Designing a minibinder against a lactoylglutathione lyase family enzyme

The target is a catechol 2,3-dioxygenase-like enzyme of the lactoylglutathione lyase family, from Amnibacterium. The site spans several strands and their neighbouring loops, and it mixes hydrophobic patches with charged side chains.

Target sequence: MAVLSVAQPVEDQDRAIEFYRDVLGFEVVRDAALSGGARWVEVAPPGSPVSVALVDRNGPVPLGVRVGVPHIDLLHETLQRDEIDVDDAVIRTPSAPAMFTVRDPDGNTVVLVEVPGD

The starting design is a helical minibinder of 73 residues: SRERTYAIEMYIFALEMGYSDEQIFEALAAAPDELSPLQRKYAIFILEIIANNEKLSSEELRRRARELAERLR

Backbone model:
């Protein structure tokens, strides 16, 4: 199990990129257009396996922690049995790993995505 | 919508796993008639992301993504 990214809410993604890049020495790892003018931006220190997602606080991309897990169906079944606030089902498409979301006691979302084990 | 949010997450995770827009498109295009109704909704949103992604996708890929999205509607 590993953290993939942590979202940081920002007011202006370009201004935030300048701070992380020019002040902290991070690299832009991903910068992808989404629909409706939204944008997915990740920055990280060189060589870091974990990134910071710079998320427009007013945009459609949710905040949260994104975590890679092995054996996602077993985890989903366990959390559902324990009456944890999770999606009704594991979500699957041909183009992406299987995933579901969970809420912590404060209502923060964690997004769990299936990745290969070691 | 909730489906749009999940489609965004699926696209993001594919990118985080190292897939290109072309690889994501080809996965959706391989067997479009086998998609469930819910998977079809997700696929339409993902194809619209690819269709508008001038940073990462070629003009030809964006056109193909628009065409497949329209076919799935």
């Amino acid at each position: 199990m590993a953290v993939l990214s942590v979202a940081q809410p920002v007011e202006d993604q370009d201004r935030a990129i300048e701070f992380y890049r020019d002040v902290l020495g991070f690299e832009v790892v991903r910068d992808a257009a989404l629909s409706g003018g939204a944008r997915w931006v990740e920055v990280a220190p060189p060589g870091s396996p974990v990134s910071v997602a710079l998320v427009d606080r007013n945009g459609p991309v949710p905040l949260g922690v994104r975590v890679g897990v092995p054996h996602i169906d077993l985890l989903h079944e366990t959390l559902q049995r324990d009456e944890i606030d999770v999606d009704d089902a594991v979500i699957r498409t041909p183009s992406a790993p299987a995933m579901f979301t969970v809420r912590d006691p404060d209502g923060n979302t964690v997004v769990l995505v299936e990745v290969p084990g070691d | 919508s909730r489906e749009r949010t999940y489609a965004i997450e699926m696209y993001i995770f594919a990118l985080e796993m190292g897939y290109s827009d072309e690889q994501i498109f080809e996965a959706l295009a391989a067997a479009p008639d086998e998609l469930s109704p819910l998977q079809r909704k997700y696929a339409i949103f993902i194809l619209e992301i690819i269709a508008n992604n001038e940073k990462l996708s070629s003009e030809e890929l964006r056109r193909r993504a628009r065409e497949l999205a329209e076919r799935l509607r």

Both the structures and the effect of each edit are computed predictions, not measurements. Each round edits the template, meaning the best design so far, and is compared with it. Target residues are always marked as such, and all others belong to the binder.

1. The edits are M10->L and E16->K in helix 1, and the predicted effect is positive. L10 keeps target I91 and A96 and trades target T93 for M99. E16 sat against the like charge of target E42, whereas K16 forms a salt bridge with it, although near positive target R30. Either edit may be responsible, and both enter the template.

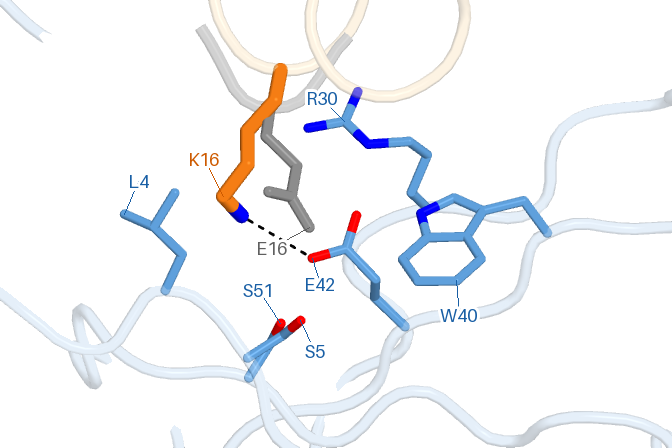
E16->K beside target R30 and E42, with the old side chain gray, the new one orange and target residues blue. In every panel, a dashed line is a polar contact in that particular model; a bond that most other predictions lack is treated as absent in the text.

2. L10->Y comes with the reversal K16->E. The predicted effect is strongly negative, and the binder cannot be placed reliably. Tyrosine may crowd leucine's spot among target I91, A96 and M99, while glutamate gives up the charge pairing with target E42.

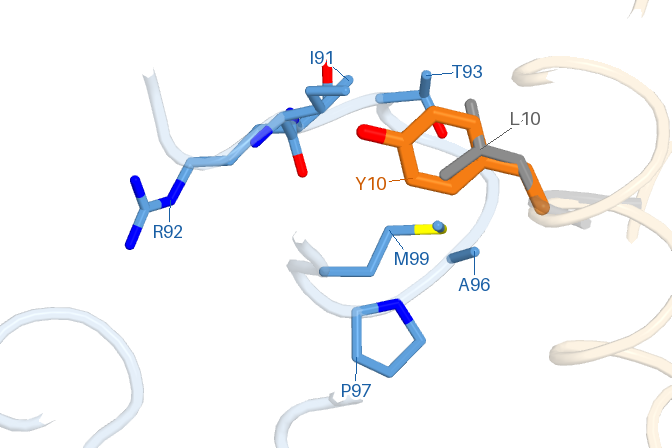
L10->Y overlaid on the template's pose, near target I91, A96 and M99.

3. For E9->D, Y11->F and K16->Q, all in helix 1, the predicted effect is neutral. D9 retains the salt bridge to target R66, F11 still rests on target L34, and Q16 meets target E42 with a hydrogen bond instead of a salt bridge. The main partners are preserved, and the template stays.

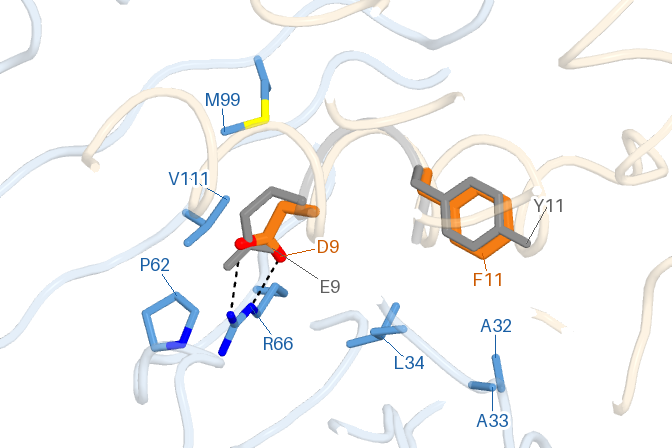
E9->D and Y11->F with target L34, R66 and M99.

4. Pairing T5->L with I12->Q in helix 1 has a strongly negative predicted effect, leaving no dependable pose. In the template, T5 touches target P62 and I12 lies against target W40. A polar amide may suit that aromatic surface poorly, but the edits cannot be separated.

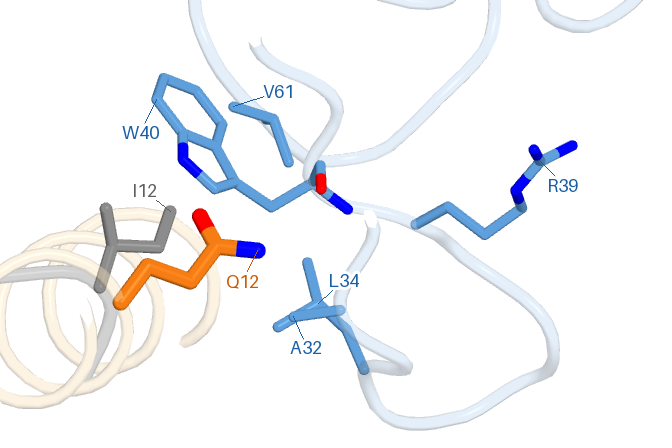
I12->Q overlaid on the template's pose, near target L34 and W40.

5. With R4->N and A14->I in helix 1, the predicted effect is strongly negative, and the binder's placement is uncertain. R4 had a hydrogen bond to target S35, which shorter asparagine might miss. A14 sat against target A96, where branched isoleucine may not fit.

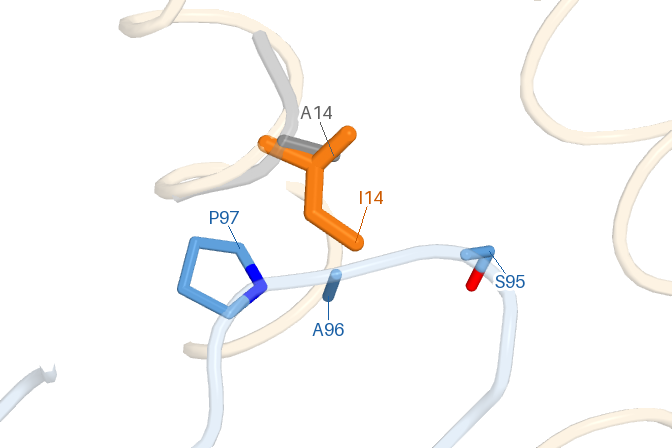
A14->I overlaid on the template's pose, near target S95, A96 and P97.

6. This round makes F13->N in helix 1 and Y19->K in the following loop, and the predicted effect is positive. The phenylalanine spread over target R66, P97, M99, V111 and V113, while asparagine keeps only target P97 and V113. K19 replaces packing on target S95 with a hydrogen bond to its backbone. A large ring at position 13 thus appears dispensable, and both edits are carried forward.

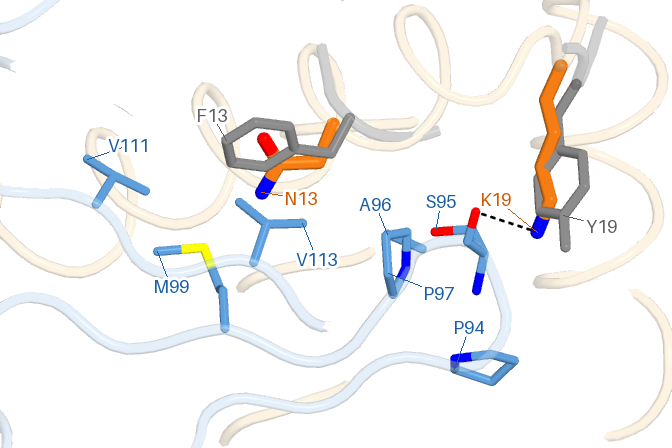
F13->N and Y19->K with target S95, P97 and V113.

7. E9->Q, K16->Q and M17->A in helix 1 together have a positive predicted effect. Q9 exchanges the salt bridge to target R66 for a hydrogen bond. Q16 hydrogen-bonds to target S5, E42 and R66, without lysine's like charge near target R30. A17 keeps target P97 but loses V115, and N13 now bonds to target R66 and the backbone of target P97. This network of neutral amides plausibly explains the gain, and all three edits join the template.

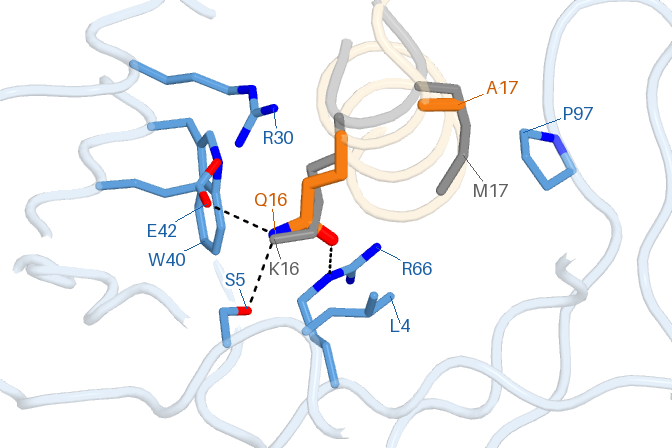
K16->Q and M17->A with target S5, E42, R66 and P97.

8. The predicted effect of Q9->M with Y11->R is negative. Methionine adds packing on target T101 and V111 but cannot keep the hydrogen bond to target R66. R11 leaves target L34 for the backbone of target A33. The new contacts apparently do not repay the old ones.

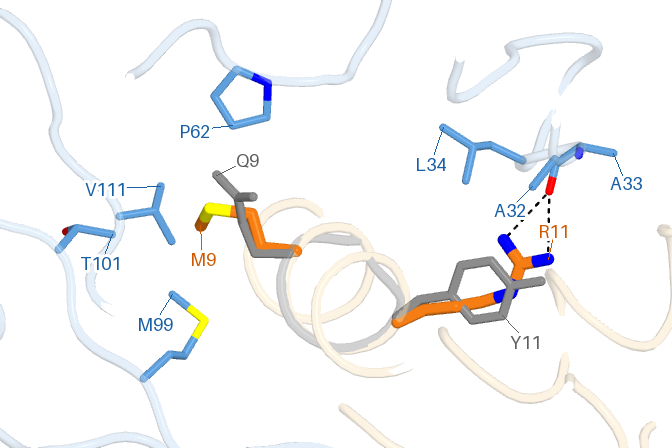
Q9->M and Y11->R with target A33, L34, T101 and V111.

9. Y6->L and L15->S, both in helix 1, give a negative predicted effect. Leucine keeps target I91 but loses tyrosine's hydrogen bond to target D87 and its packing on target D87 and M99. S15 still bonds to target R30 and also touches target W40. Hydrogen bonds lost at N13 and Q16 may add to the cost.

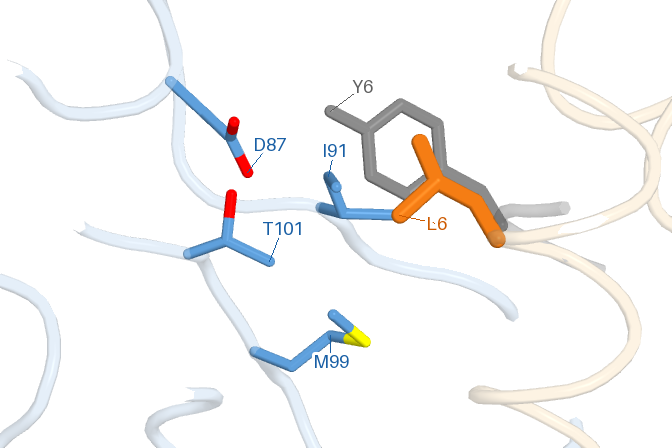
Y6->L with target D87, I91 and M99.

10. When I8->F accompanies N13->T in helix 1, the predicted effect is neutral. F8 settles against target L34 and P60, which isoleucine only grazed. T13 keeps the hydrogen bond to target R66, though not the one to the backbone of target P97. Another small polar residue seems acceptable here, but neither edit is kept.

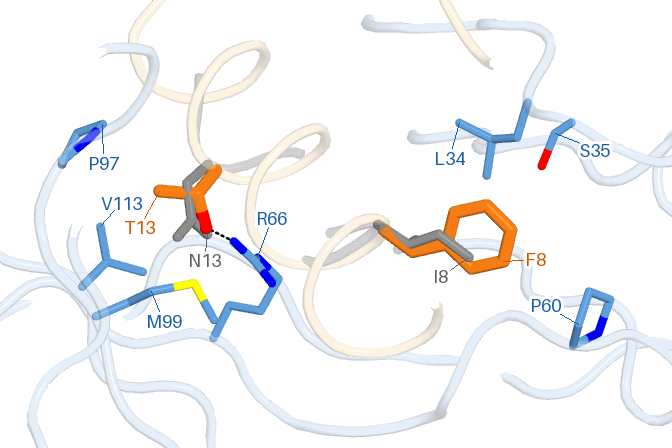
N13->T and I8->F with target L34, P60, R66 and P97.

11. Y6->I is combined with Y42->L in helix 3, for a neutral predicted effect. I6 loses target D87 and M99 and only brushes target I91, while L42 keeps target T93 but not I91. The contacts do not explain why these losses are tolerated. The template is unchanged.

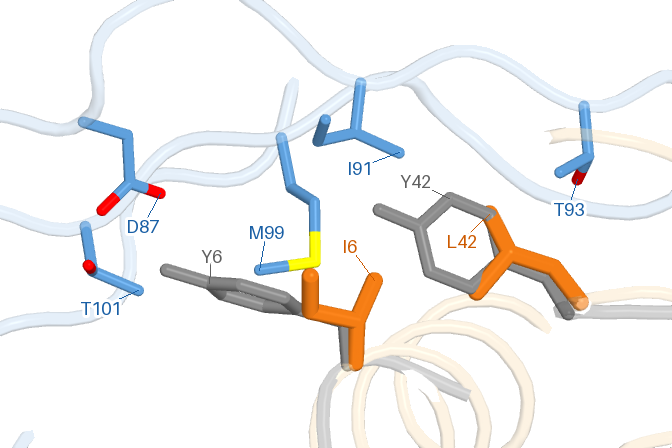
Y6->I and Y42->L with target D87, I91 and T93.

12. For T5->W and Q9->W, the predicted effect is strongly negative. W5 stays on target P62, and W9 extends onto target T101, T109 and V111 but drops the hydrogen bond to target R66. N13 and L15 also lose hydrogen bonds, suggesting that the bulky rings disturb how helix 1 sits.

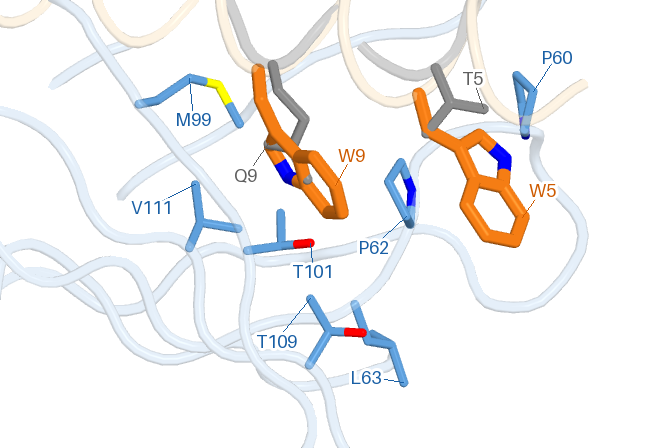
Q9->W and T5->W with target P62, T101, T109 and V111.

13. N13->D with Q16->Y produces a strongly negative predicted effect. D13 gains a salt bridge to target R66 but loses target P97. Y16 keeps hydrogen bonds to target S5 and E42, yet lies against target R66 instead of bonding to it. Burying a charge or wedging a ring among charged residues may be costly, though the contacts hardly explain so large a drop.

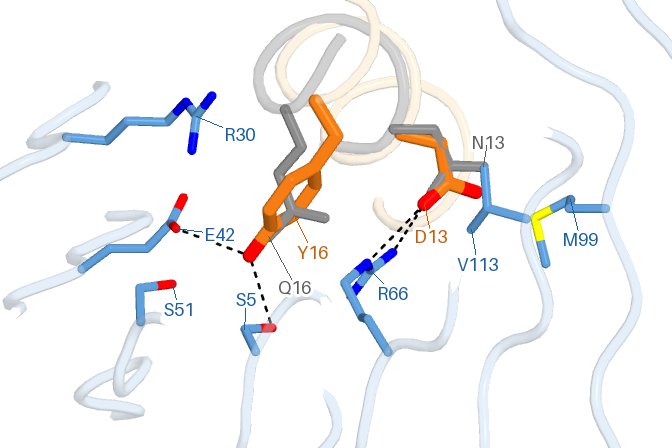
Q16->Y and N13->D with target S5, R30, E42 and R66.

14. The edits I12->Q and L15->A have a negative predicted effect. Q12 stays on target W40 and hydrogen-bonds to target R66, while A15 swaps a backbone bond to target R30 for contact with target W40. The bonds from N13 to target P97 and Q16 to target S5 disappear, so the extra amide may unsettle the existing network.

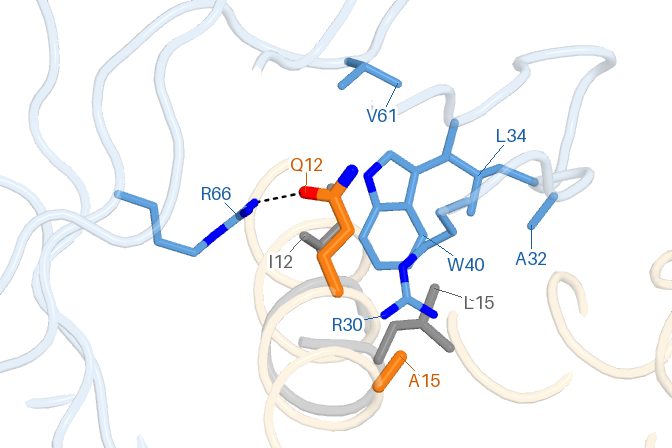
I12->Q and L15->A with target R30, W40 and R66.

15. Q9->E and Q16->F come with the loop edit L56->Q. The predicted effect is strongly negative, and no trustworthy pose emerges. L56 had only skimmed target D31. Phenylalanine cannot make glutamine's hydrogen bonds to target S5, E42 and R66, which makes it a plausible cause.

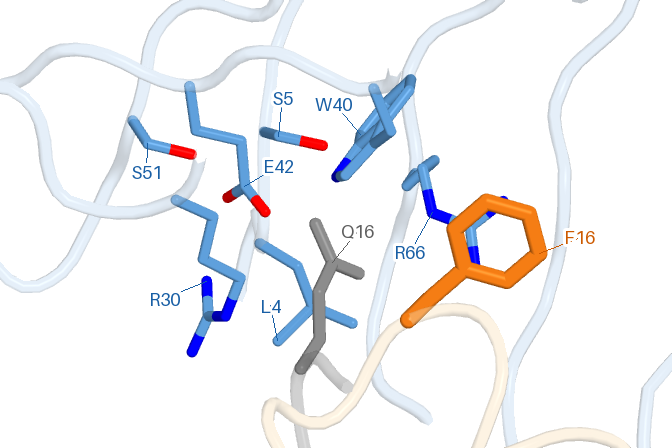
Q16->F overlaid on the template's pose, near target S5, E42 and R66.

16. With I12->L and A17->V, the predicted effect is negative. Position 12 still meets target W40 and R66, and position 17 target P97. However, the hydrogen bonds from N13 to target P97 and Q16 to target R66 are lost. Even modest changes of shape may displace polar neighbours.

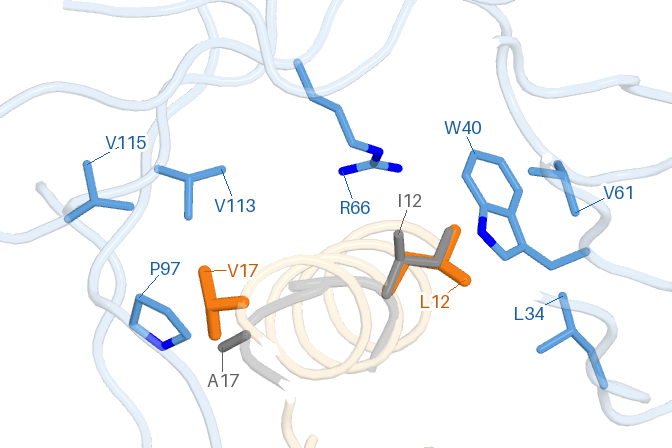
I12->L and A17->V with target W40, R66 and P97.

17. Q16->S and A17->E, with A27->N in helix 2, yield a negative predicted effect. Serine bonds to target R66 but seems too short to reach target S5 and E42 as well. E17 keeps target P97, and N27 keeps target P94 and S95, though both now put polar groups against proline rings.

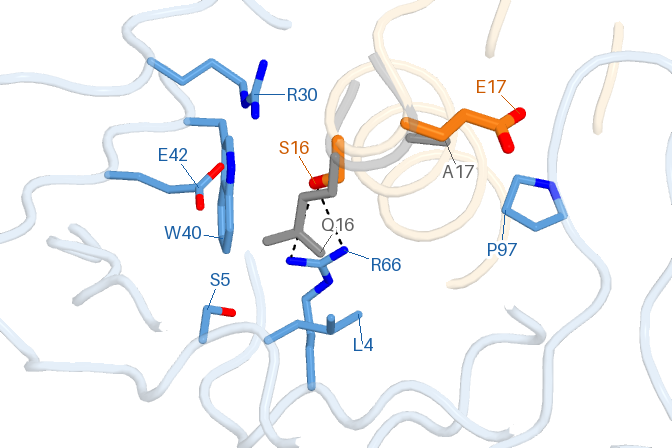
Q16->S and A17->E with target S5, E42, R66 and P97.

18. For Y6->F and L15->E, the predicted effect is negative. F6 loses the hydrogen bond to target D87 and the contact with target M99, while E15 retains the backbone bond to target R30. The missing hydroxyl may matter, but round 11 tolerates its loss, so the new charge could also be responsible.

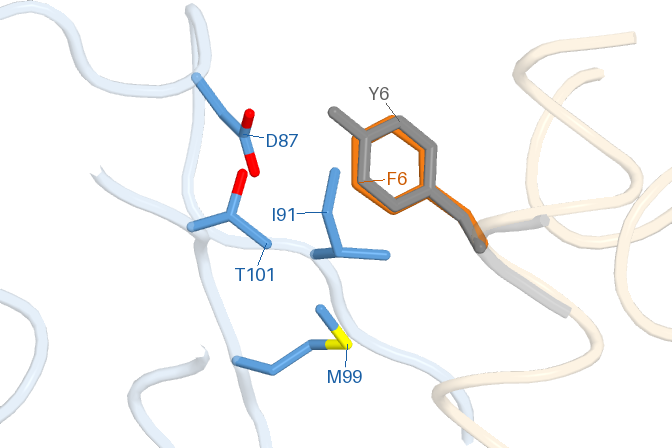
Y6->F with target D87, I91 and M99.

19. Q9->E and Q16->E restore the starting glutamates, and the predicted effect is neutral. Both form salt bridges with target R66, perhaps offsetting the repulsion between E16 and target E42. Tolerance of E9 here points toward F16 as the problem in round 15, and tolerance of E16 hints at Y10 in round 2, though that template differs. The glutamines stay.

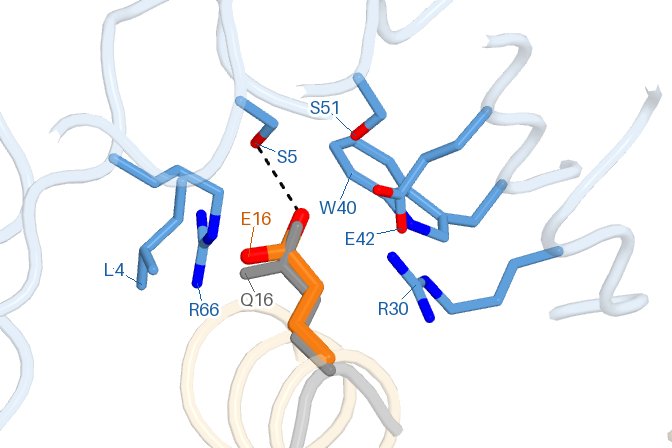
Q16->E with target S5, R30, E42 and R66.

The best design overall comes from round 7 and carries E9->Q, M10->L, F13->N, E16->Q, M17->A and Y19->K. Relative to the start, their combined predicted effect is strongly positive, and the interface is modelled with confidence.

Final sequence: SRERTYAIQLYINALQAGKSDEQIFEALAAAPDELSPLQRKYAIFILEIIANNEKLSSEELRRRARELAERLR

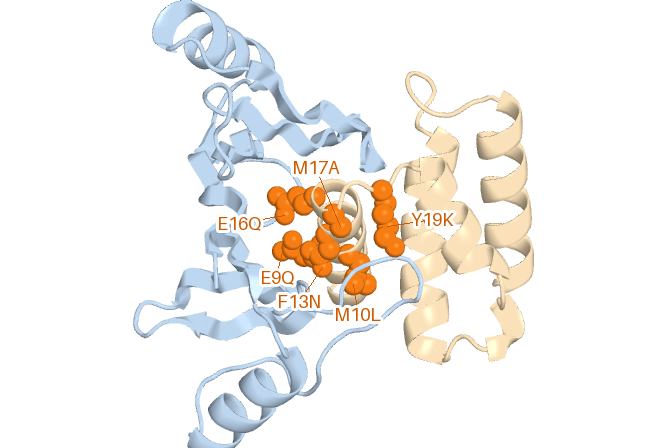
The whole final complex, with the target pale blue, the binder pale orange and side chains that differ from the start as orange spheres.

The predictions favor a binder whose first helix surrounds target R66 with hydrogen-bonding side chains. Glutamine suits positions 9 and 16, with a pair of glutamates doing about as well, and position 16 also reaches target S5 and E42. Position 13 suits a small, neutral, polar residue such as asparagine or threonine.

Around this polar centre, the favored packing places L10 on target I91 and M99, an aromatic residue at position 11 on target L34, I12 on target W40, and alanines at positions 14 and 17 against target A96 and P97. Y6 bonds to target D87, although it does not appear essential.

The predictions disfavor designs with aromatic rings at positions 10 or 16, large hydrophobic residues at 9, or bigger side chains at 14 and 17. Because the edits always come in groups, these preferences are inferences, but added packing repeatedly fails to compensate for a disrupted polar network.